User: Which surface of the Pediococcus pentosaceus head-tail connector protein does this nanobody cover?

Target: MTNYKLDDAKKEELVEMLRDSLRLPGDIDAKLLNMYVLSSVQYVLNSINDEQTFDAVVASDLFNFVVVDYATLLYSNRGGVNVPITDNIKSALLQLNSYGY

Starting nanobody: QVQLQESGGGLVQAGGSLRLSCAASGSGFDILVMGWYRQAPGKEREFVAGIDYDGSANYADSVKGRFTISRDNAKNTVYLQMNSLKPEDTAVYYCAVGVVETDDDGYIPLGQFDYWGQGTQVTVSS

Predicted structure:
Amino acid sequence: MTNYKLDDAKKEELVEMLRDSLRLPGDIDAKLLNMYVLSSVQYVLNSINDEQTFDAVVASDLFNFVVVDYATLLYSNRGGVNVPITDNIKSALLQLNSYGY
Amino acid sequence: QVQLQESGGGLVQAGGSLRLSCAASGSGFDILVMGWYRQAPGKEREFVAGIDYDGSANYADSVKGRFTISRDNAKNTVYLQMNSLKPEDTAVYYCAVGVVETDDDGYIPLGQFDYWGQGTQVTVSS
Repeated sequence: MTNYKLDDAKKEELVEMLRDSLRLPGDIDAKLLNMYVLSSVQYVLNSINDEQTFDAVVASDLFNFVVVDYATLLYSNRGGVNVPITDNIKSALLQLNSYGY
Repeated sequence: QVQLQESGGGLVQAGGSLRLSCAASGSGFDILVMGWYRQAPGKEREFVAGIDYDGSANYADSVKGRFTISRDNAKNTVYLQMNSLKPEDTAVYYCAVGVVETDDDGYIPLGQFDYWGQGTQVTVSS
């Protein structure tokens, strides 16, 4: 299975966290912020080796932090297709991979 | 799957202009970023220009002021206007896109998110 169902409430929470992280006014197009959040979620979940841990990963505060951090990075480097991740994001991804049960 | 088709390459004299186009086809996603990369013989592929969904553009230093990127979201097409061309601009130019899921049901596809065209040759003669 190659899809994951992200709850709409979780997506909206991440979008608002991204908006706050970027200090953007409320009139910025929500579709654009949704796209950055979704791109970041896709990247993070693709970095997790065990799909059975996705629910635990998505529920964690660490997931929220790394998704918003990476989306912030993508937004700051707009126009690039493959934006290199920071060491902090790499470390967070390794920690998320330890969430296996 | 996304399919990319580049066009507009060719042979041009130094100081001349060319306009590259890349049309993306497919369904079930939006294209967050579109861009152009190039590769000259014996060199690594390098970033040329990129543009996000809202039209914010970024350029490599070597092309700033000479190249302009734009996109038409209705056609999922990106354009690169190349002016004041120099022999060192000679390369195969590749279109690249980064996609995201557009569905309203909240499913996140897991897999390939960056797609690349087959390339179009630009040759600038002196």

Expert: It covers the target's helical face from Lys31 to Asn46, the N-terminal segment, and the loop around Arg78 and Val81. Numbering is sequential along each chain, not an antibody scheme. All structures and outcomes here are computed, with no experimental check.

User: Would p.Ile108Val/p.Pro109Val bind less well than the starting baseline?

Expert: No, it is predicted to bind better, and becomes the baseline. In CDR3, Val108 keeps the backbone pairing with target Tyr4 but loses Leu6. Val109 gains a backbone hydrogen bond to target Asn46, perhaps helped by losing proline's constraining ring. Neither substitution is isolated here.

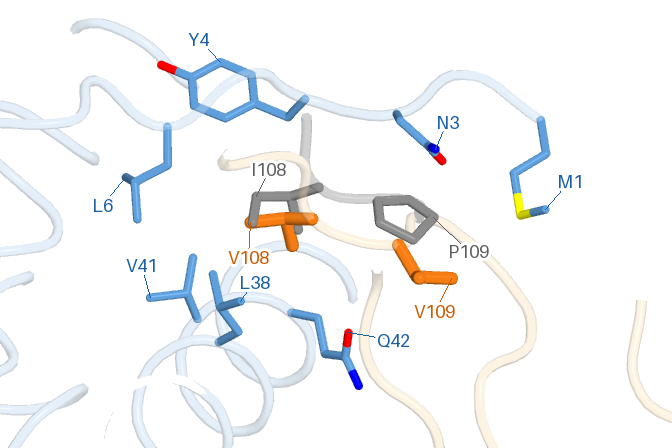
p.Ile108Val/p.Pro109Val near target Tyr4 and Gln42, with old side chains gray, new ones orange and target residues blue. The close-ups each come from a single predicted structure, whose polar contacts are dashed; some don't hold up in repeat predictions, and the text doesn't count them.

User: What does p.Leu110Tyr/p.Gln112Trp do to binding?

Expert: Decline, a large one, is predicted. Leu110 in CDR3 rests against target Thr2, Asn3, Tyr4 and Phe54, while Gln112 grazes Met1. The bulkier mutant cannot be placed reliably, leaving the cause unclear.

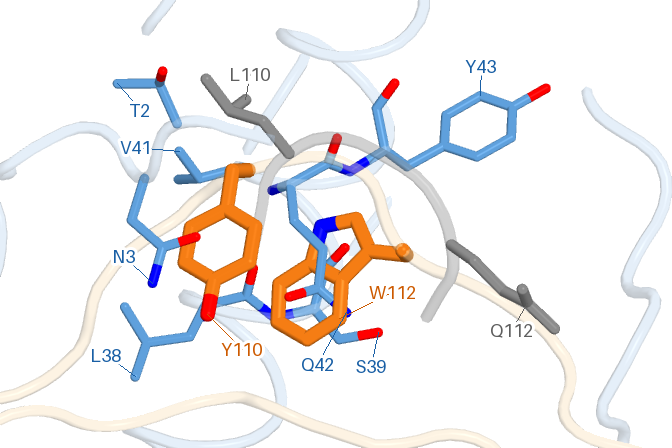
p.Leu110Tyr/p.Gln112Trp overlaid on the earlier pose, near target Thr2 and Gln42.

User: Does p.Ile51Arg/p.Phe113Leu improve affinity?

Expert: No, predicted affinity is poorer. Position 51 in CDR2 only brushes target Gly79 either way. In CDR3, the smaller Leu113 keeps target Gln42 and Tyr43 but loses Asn46. Binder Asp30 also loses its salt bridge to target Lys31.

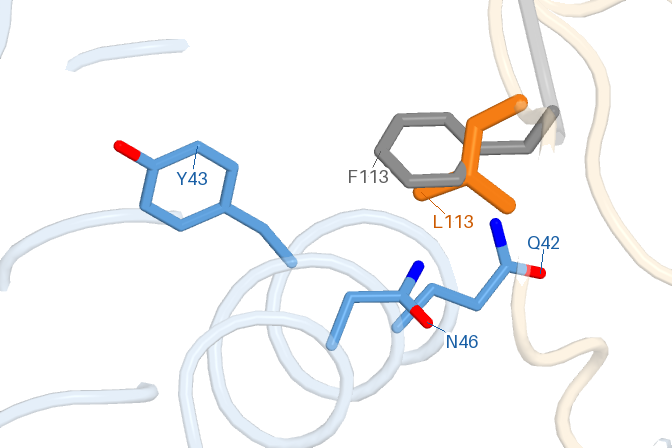
p.Phe113Leu beside target Gln42, Tyr43 and Asn46.

User: How would you classify the effect of p.Asp52Phe/p.Gln112Pro?

Expert: Predicted binding is greatly decreased, with no dependable pose. Asp52 in CDR2 hydrogen-bonds to target Tyr36 and lies against Arg78. Phenylalanine cannot make that bond, though Pro112 might also distort CDR3.

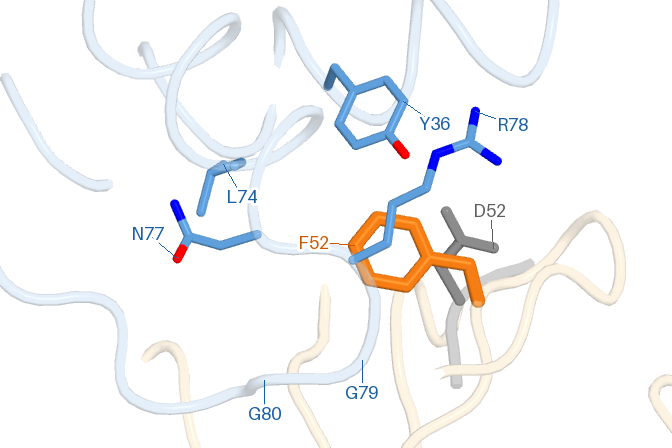
p.Asp52Phe near target Tyr36 and Arg78.

User: Would p.Gly98Arg bind less well?

Expert: No, it is expected to bind better, and is the new baseline. Gly98 in CDR3 makes no lasting contact, whereas arginine hydrogen-bonds to target Tyr70 and the Val81 backbone. Its long side chain, tipped with donors, seems to bridge an unused gap.

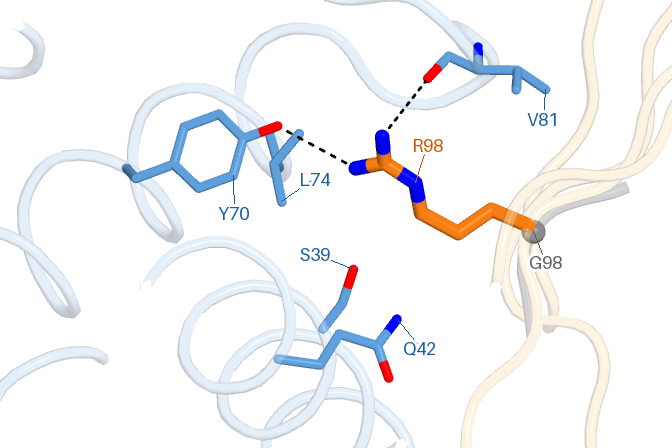
p.Gly98Arg with target Tyr70, Leu74 and Val81.

User: What is the verdict on p.Ile51His/p.Leu110Tyr?

Expert: Decline, as modelled. His51 still only skims target Gly79. Tyr110 adds hydrogen bonds to target Glu51 and the Met1 backbone but leaves Tyr4, and binder Val109 loses its bond to target Asn46. The new bonds may not repay that rearrangement.

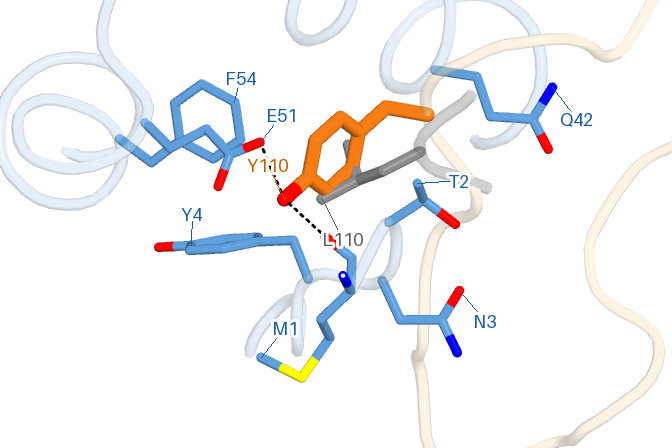
p.Leu110Tyr among target Met1, Glu51 and Phe54.

User: Does p.Phe29Leu/p.Arg98His give better affinity?

Expert: No, computed affinity is far poorer. His98 bonds to target Ser39 instead of Tyr70 and Val81, probably lacking the reach, and three CDR3 backbone hydrogen bonds to the target disappear. Leu29 in CDR1 gives up only a faint touch on target Met1, but may contribute.

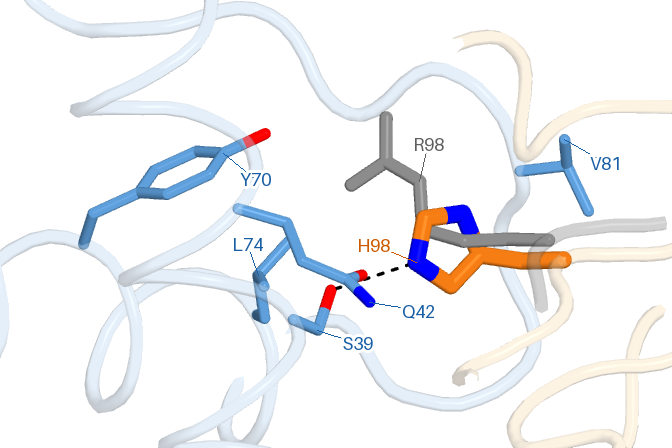
p.Arg98His with target Ser39, Tyr70 and Val81.

User: Is binding increased, decreased or unchanged with p.Val108Ile?

Expert: Essentially unchanged in the prediction, so Val108 stays. Isoleucine keeps the backbone pairing with target Tyr4 and reaches Leu6 again. Either branched hydrophobic residue seems to suit, hinting that Val109 drove the first mutant's gain.

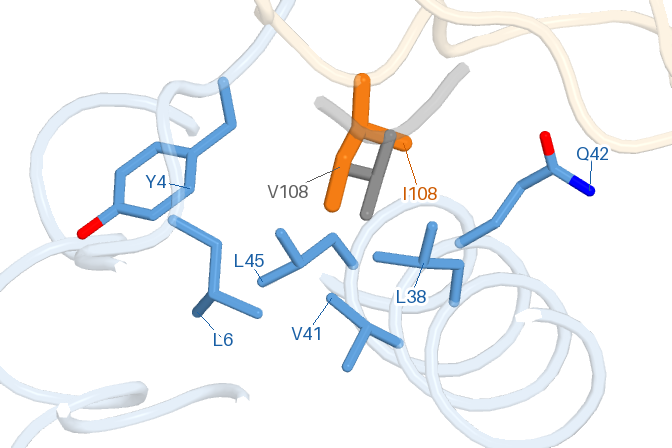
p.Val108Ile beside target Tyr4, Leu6 and Leu38.

User: Would p.Gly35Ser/p.Tyr115His weaken binding?

Expert: No, it is predicted to bind about as well, and the baseline stands. Ser35 in CDR1 gains a light touch on target Gly79 and Val81, while His115 in CDR3 loses one on Met1. Both seem peripheral to the interface.

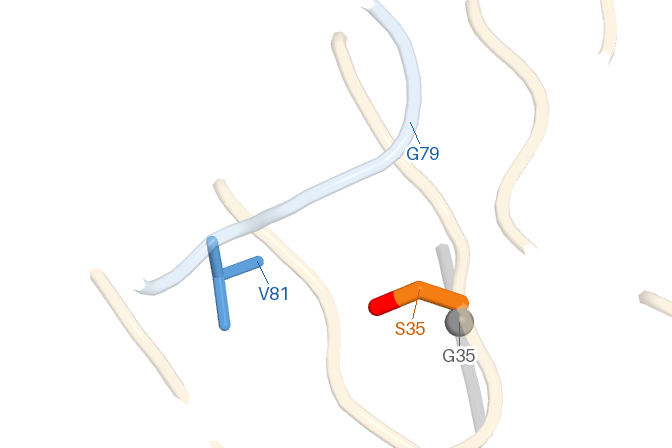
p.Gly35Ser near target Gly79 and Val81.

User: How about p.Arg98Glu?

Expert: Decline is the prediction. Glutamate bonds to target Ser39 but loses Tyr70 and Val81. It is shorter than arginine, and its carboxylate cannot donate a hydrogen bond to a backbone carbonyl.

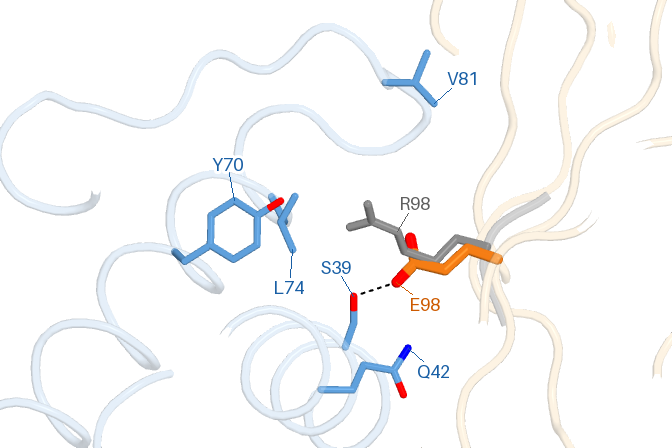
p.Arg98Glu with target Ser39, Tyr70 and Val81.

User: Does p.Val33Ala/p.Tyr53His raise affinity?

Expert: Yes, predicted affinity is better, making this the baseline. Ala33 in CDR1 keeps target Gly79 but releases Val81; His53 in CDR2 keeps Met35 but releases Lys31. Meanwhile binder Arg98 adds a bond to target Ser39 and packs against Tyr70 and Leu74. The smaller side chains may let it settle closer, though neither can be credited alone.

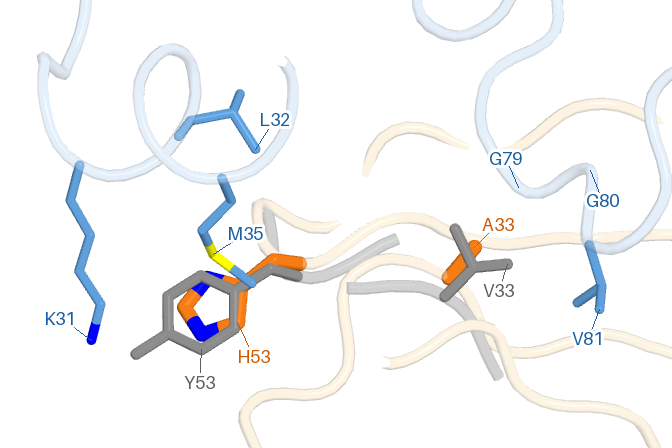
p.Val33Ala/p.Tyr53His near target Lys31, Met35, Gly79 and Val81.

User: How would you classify p.Gly106Phe/p.Phe113Met?

Expert: Modelled binding is sharply decreased. In CDR3, Gly106 hardly meets target Lys5, whereas Phe106 lies against Lys11, Asn34 and Leu38. Met113 adds target Ser39 and Gln42 to Tyr43. However, binder Ser56 and Asn58 lose their bonds to target Arg78, and binder Arg98 its bond to Ser39, suggesting the nanobody shifts.

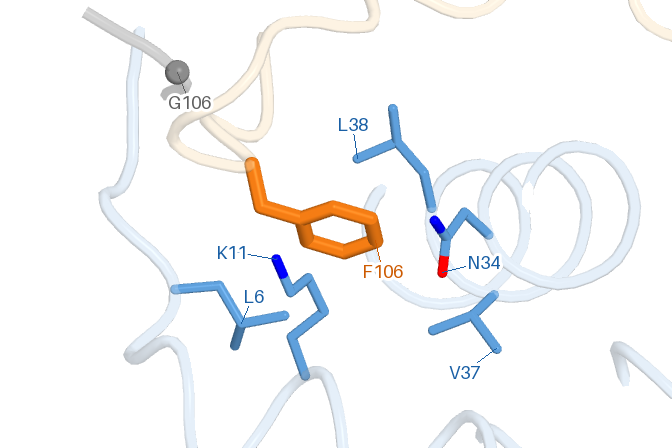
p.Gly106Phe near target Lys11, Asn34 and Leu38, with the old binder overlaid on the new pose.

User: Would p.His53Tyr/p.Arg98Asn bind less well?

Expert: Yes, less well, by prediction. Tyr53 regains target Lys31, but Asn98 keeps only the Ser39 bond, losing Tyr70, Leu74 and Val81. That echoes the other shorter replacements for arginine, although Tyr53 may share the cost.

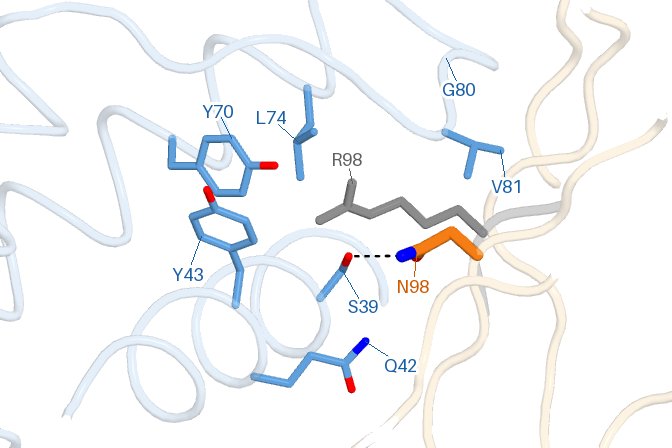
p.Arg98Asn with target Ser39, Tyr70, Leu74 and Val81.

User: What effect does p.Val109Ile have?

Expert: None to speak of is predicted, so Val109 stays. Both residues bond through the backbone to target Gln42. Isoleucine adds contact with target Met1, a chain end probably too mobile to offer much.

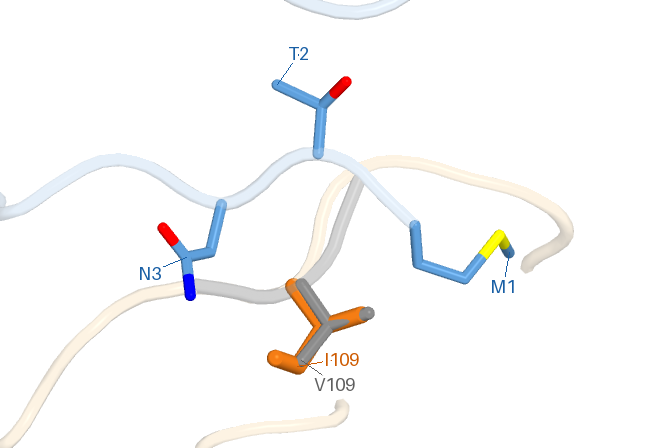
p.Val109Ile beside target Met1, Thr2 and Asn3.

User: Does p.Asp52Glu/p.Val108Tyr give better affinity?

Expert: No, expected affinity is much poorer. Glu52 keeps the target Tyr36 bond and adds one to the Gly79 backbone, while binder Ser56 loses its packing against target Arg78. Tyr108 retains the Tyr4 pairing but trades Gln42 for Leu6 and Leu38. Either larger residue could strain the fit; the contacts do not explain so large a drop.

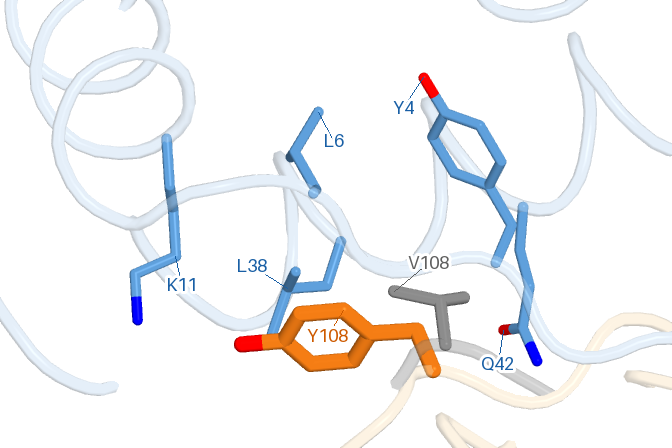
p.Val108Tyr among target Tyr4, Leu6, Leu38 and Gln42.

User: Which way does binding go with p.Asp52Lys/p.Tyr107Gln?

Expert: It is greatly decreased in the prediction, and no trustworthy pose emerges. Lysine would replace the acid bonded to target Tyr36 with a positive charge near Arg78. Glutamine removes the CDR3 ring that covers target Asn3, Tyr4 and Lys5. Either could be responsible.

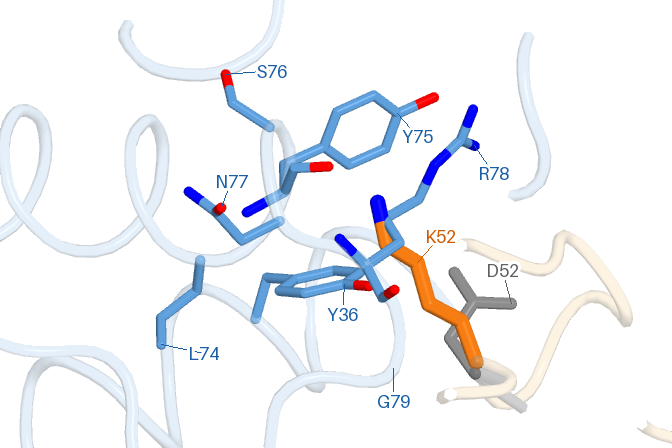
p.Asp52Lys overlaid on the earlier pose, near target Tyr36 and Arg78.

User: Would p.His53Asp/p.Val97Tyr bind less well?

Expert: Yes, far less well, as computed. Asp53 still contacts target Met35, a poor partner for a charge, and Tyr97 in CDR3 scarcely meets Val81, like valine before it. Binder Asn58 loses its bond to target Arg78, and binder Arg98 its packing on Tyr70, so the harm may be indirect.

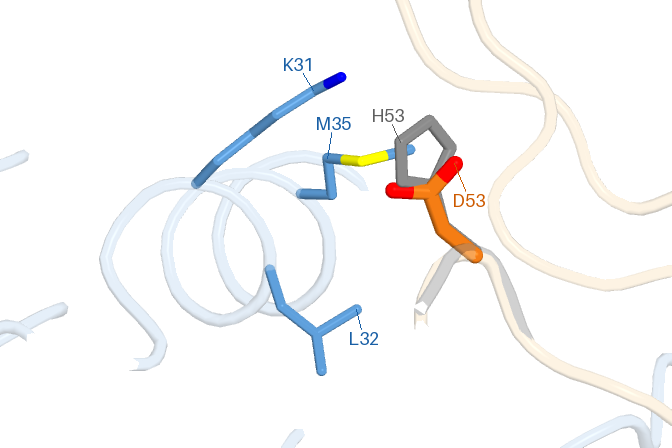
p.His53Asp beside target Lys31, Leu32 and Met35.

User: What verdict describes p.Asp30Glu/p.Asp54Glu?

Expert: Decline, in predicted binding. Position 30 in CDR1 remains marginal, brushing target Met35 and now Lys31. Glu54 in CDR2 keeps target Leu32 but brings its charge near Asp29, possibly causing repulsion. Binder Ser56 also loses its bond to target Arg78.

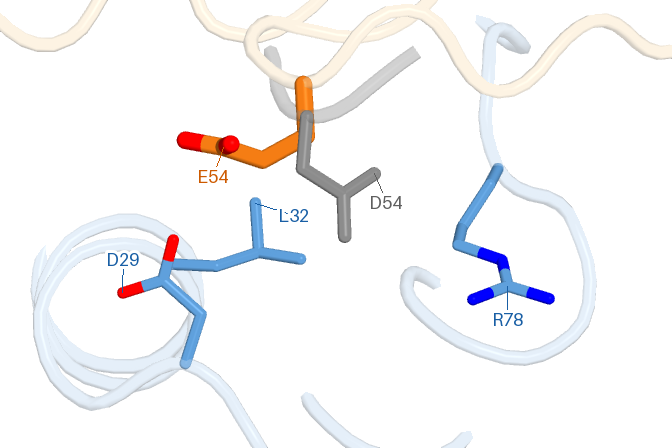
p.Asp54Glu near target Asp29, Leu32 and Arg78.

User: Which design is best overall?

Expert: The one carrying p.Val33Ala/p.Tyr53His/p.Gly98Arg/p.Ile108Val/p.Pro109Val. It is predicted to bind far better than the start, with a confidently modelled interface.

Final nanobody: QVQLQESGGGLVQAGGSLRLSCAASGSGFDILAMGWYRQAPGKEREFVAGIDHDGSANYADSVKGRFTISRDNAKNTVYLQMNSLKPEDTAVYYCAVRVVETDDDGYVVLGQFDYWGQGTQVTVSS

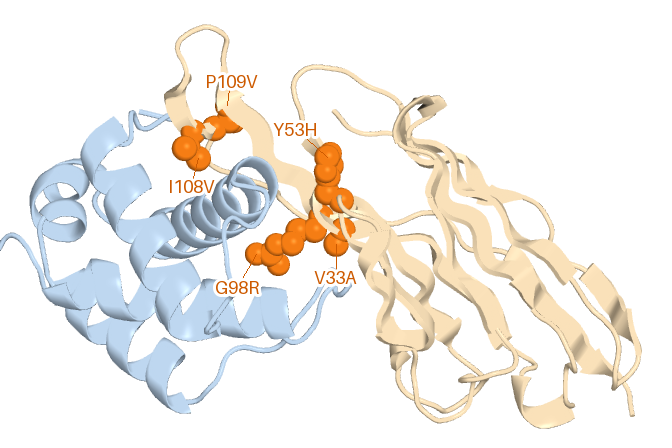
The final complex, with the target pale blue, the binder pale orange and side chains differing from the start as orange spheres.

User: What does this target want from a binder?

Expert: The predictions most clearly favor arginine at binder position 98, a long donor reaching target Ser39, Tyr70, Leu74 and Val81, with Ala33 and His53 favored as a pair.

They favor a CDR3 whose backbone bonds to target Thr2, Tyr4, Gln42 and Asn46, with valine or isoleucine at 108 and 109. The best design also keeps Tyr107 over the target's N-terminal segment, Leu110 against target Phe54 and Phe113 against target Tyr43. In CDR2, Asp52 bonds to target Tyr36, while Ser56 and Asn58 hold target Arg78.

They disfavor shorter residues at 98. Replacing Asp52, putting aromatic rings at 97, 106, 108 or 110, and lengthening the acid at 54 also look risky, though each appears only alongside another substitution. Extra contacts count for little when they come at the expense of existing ones.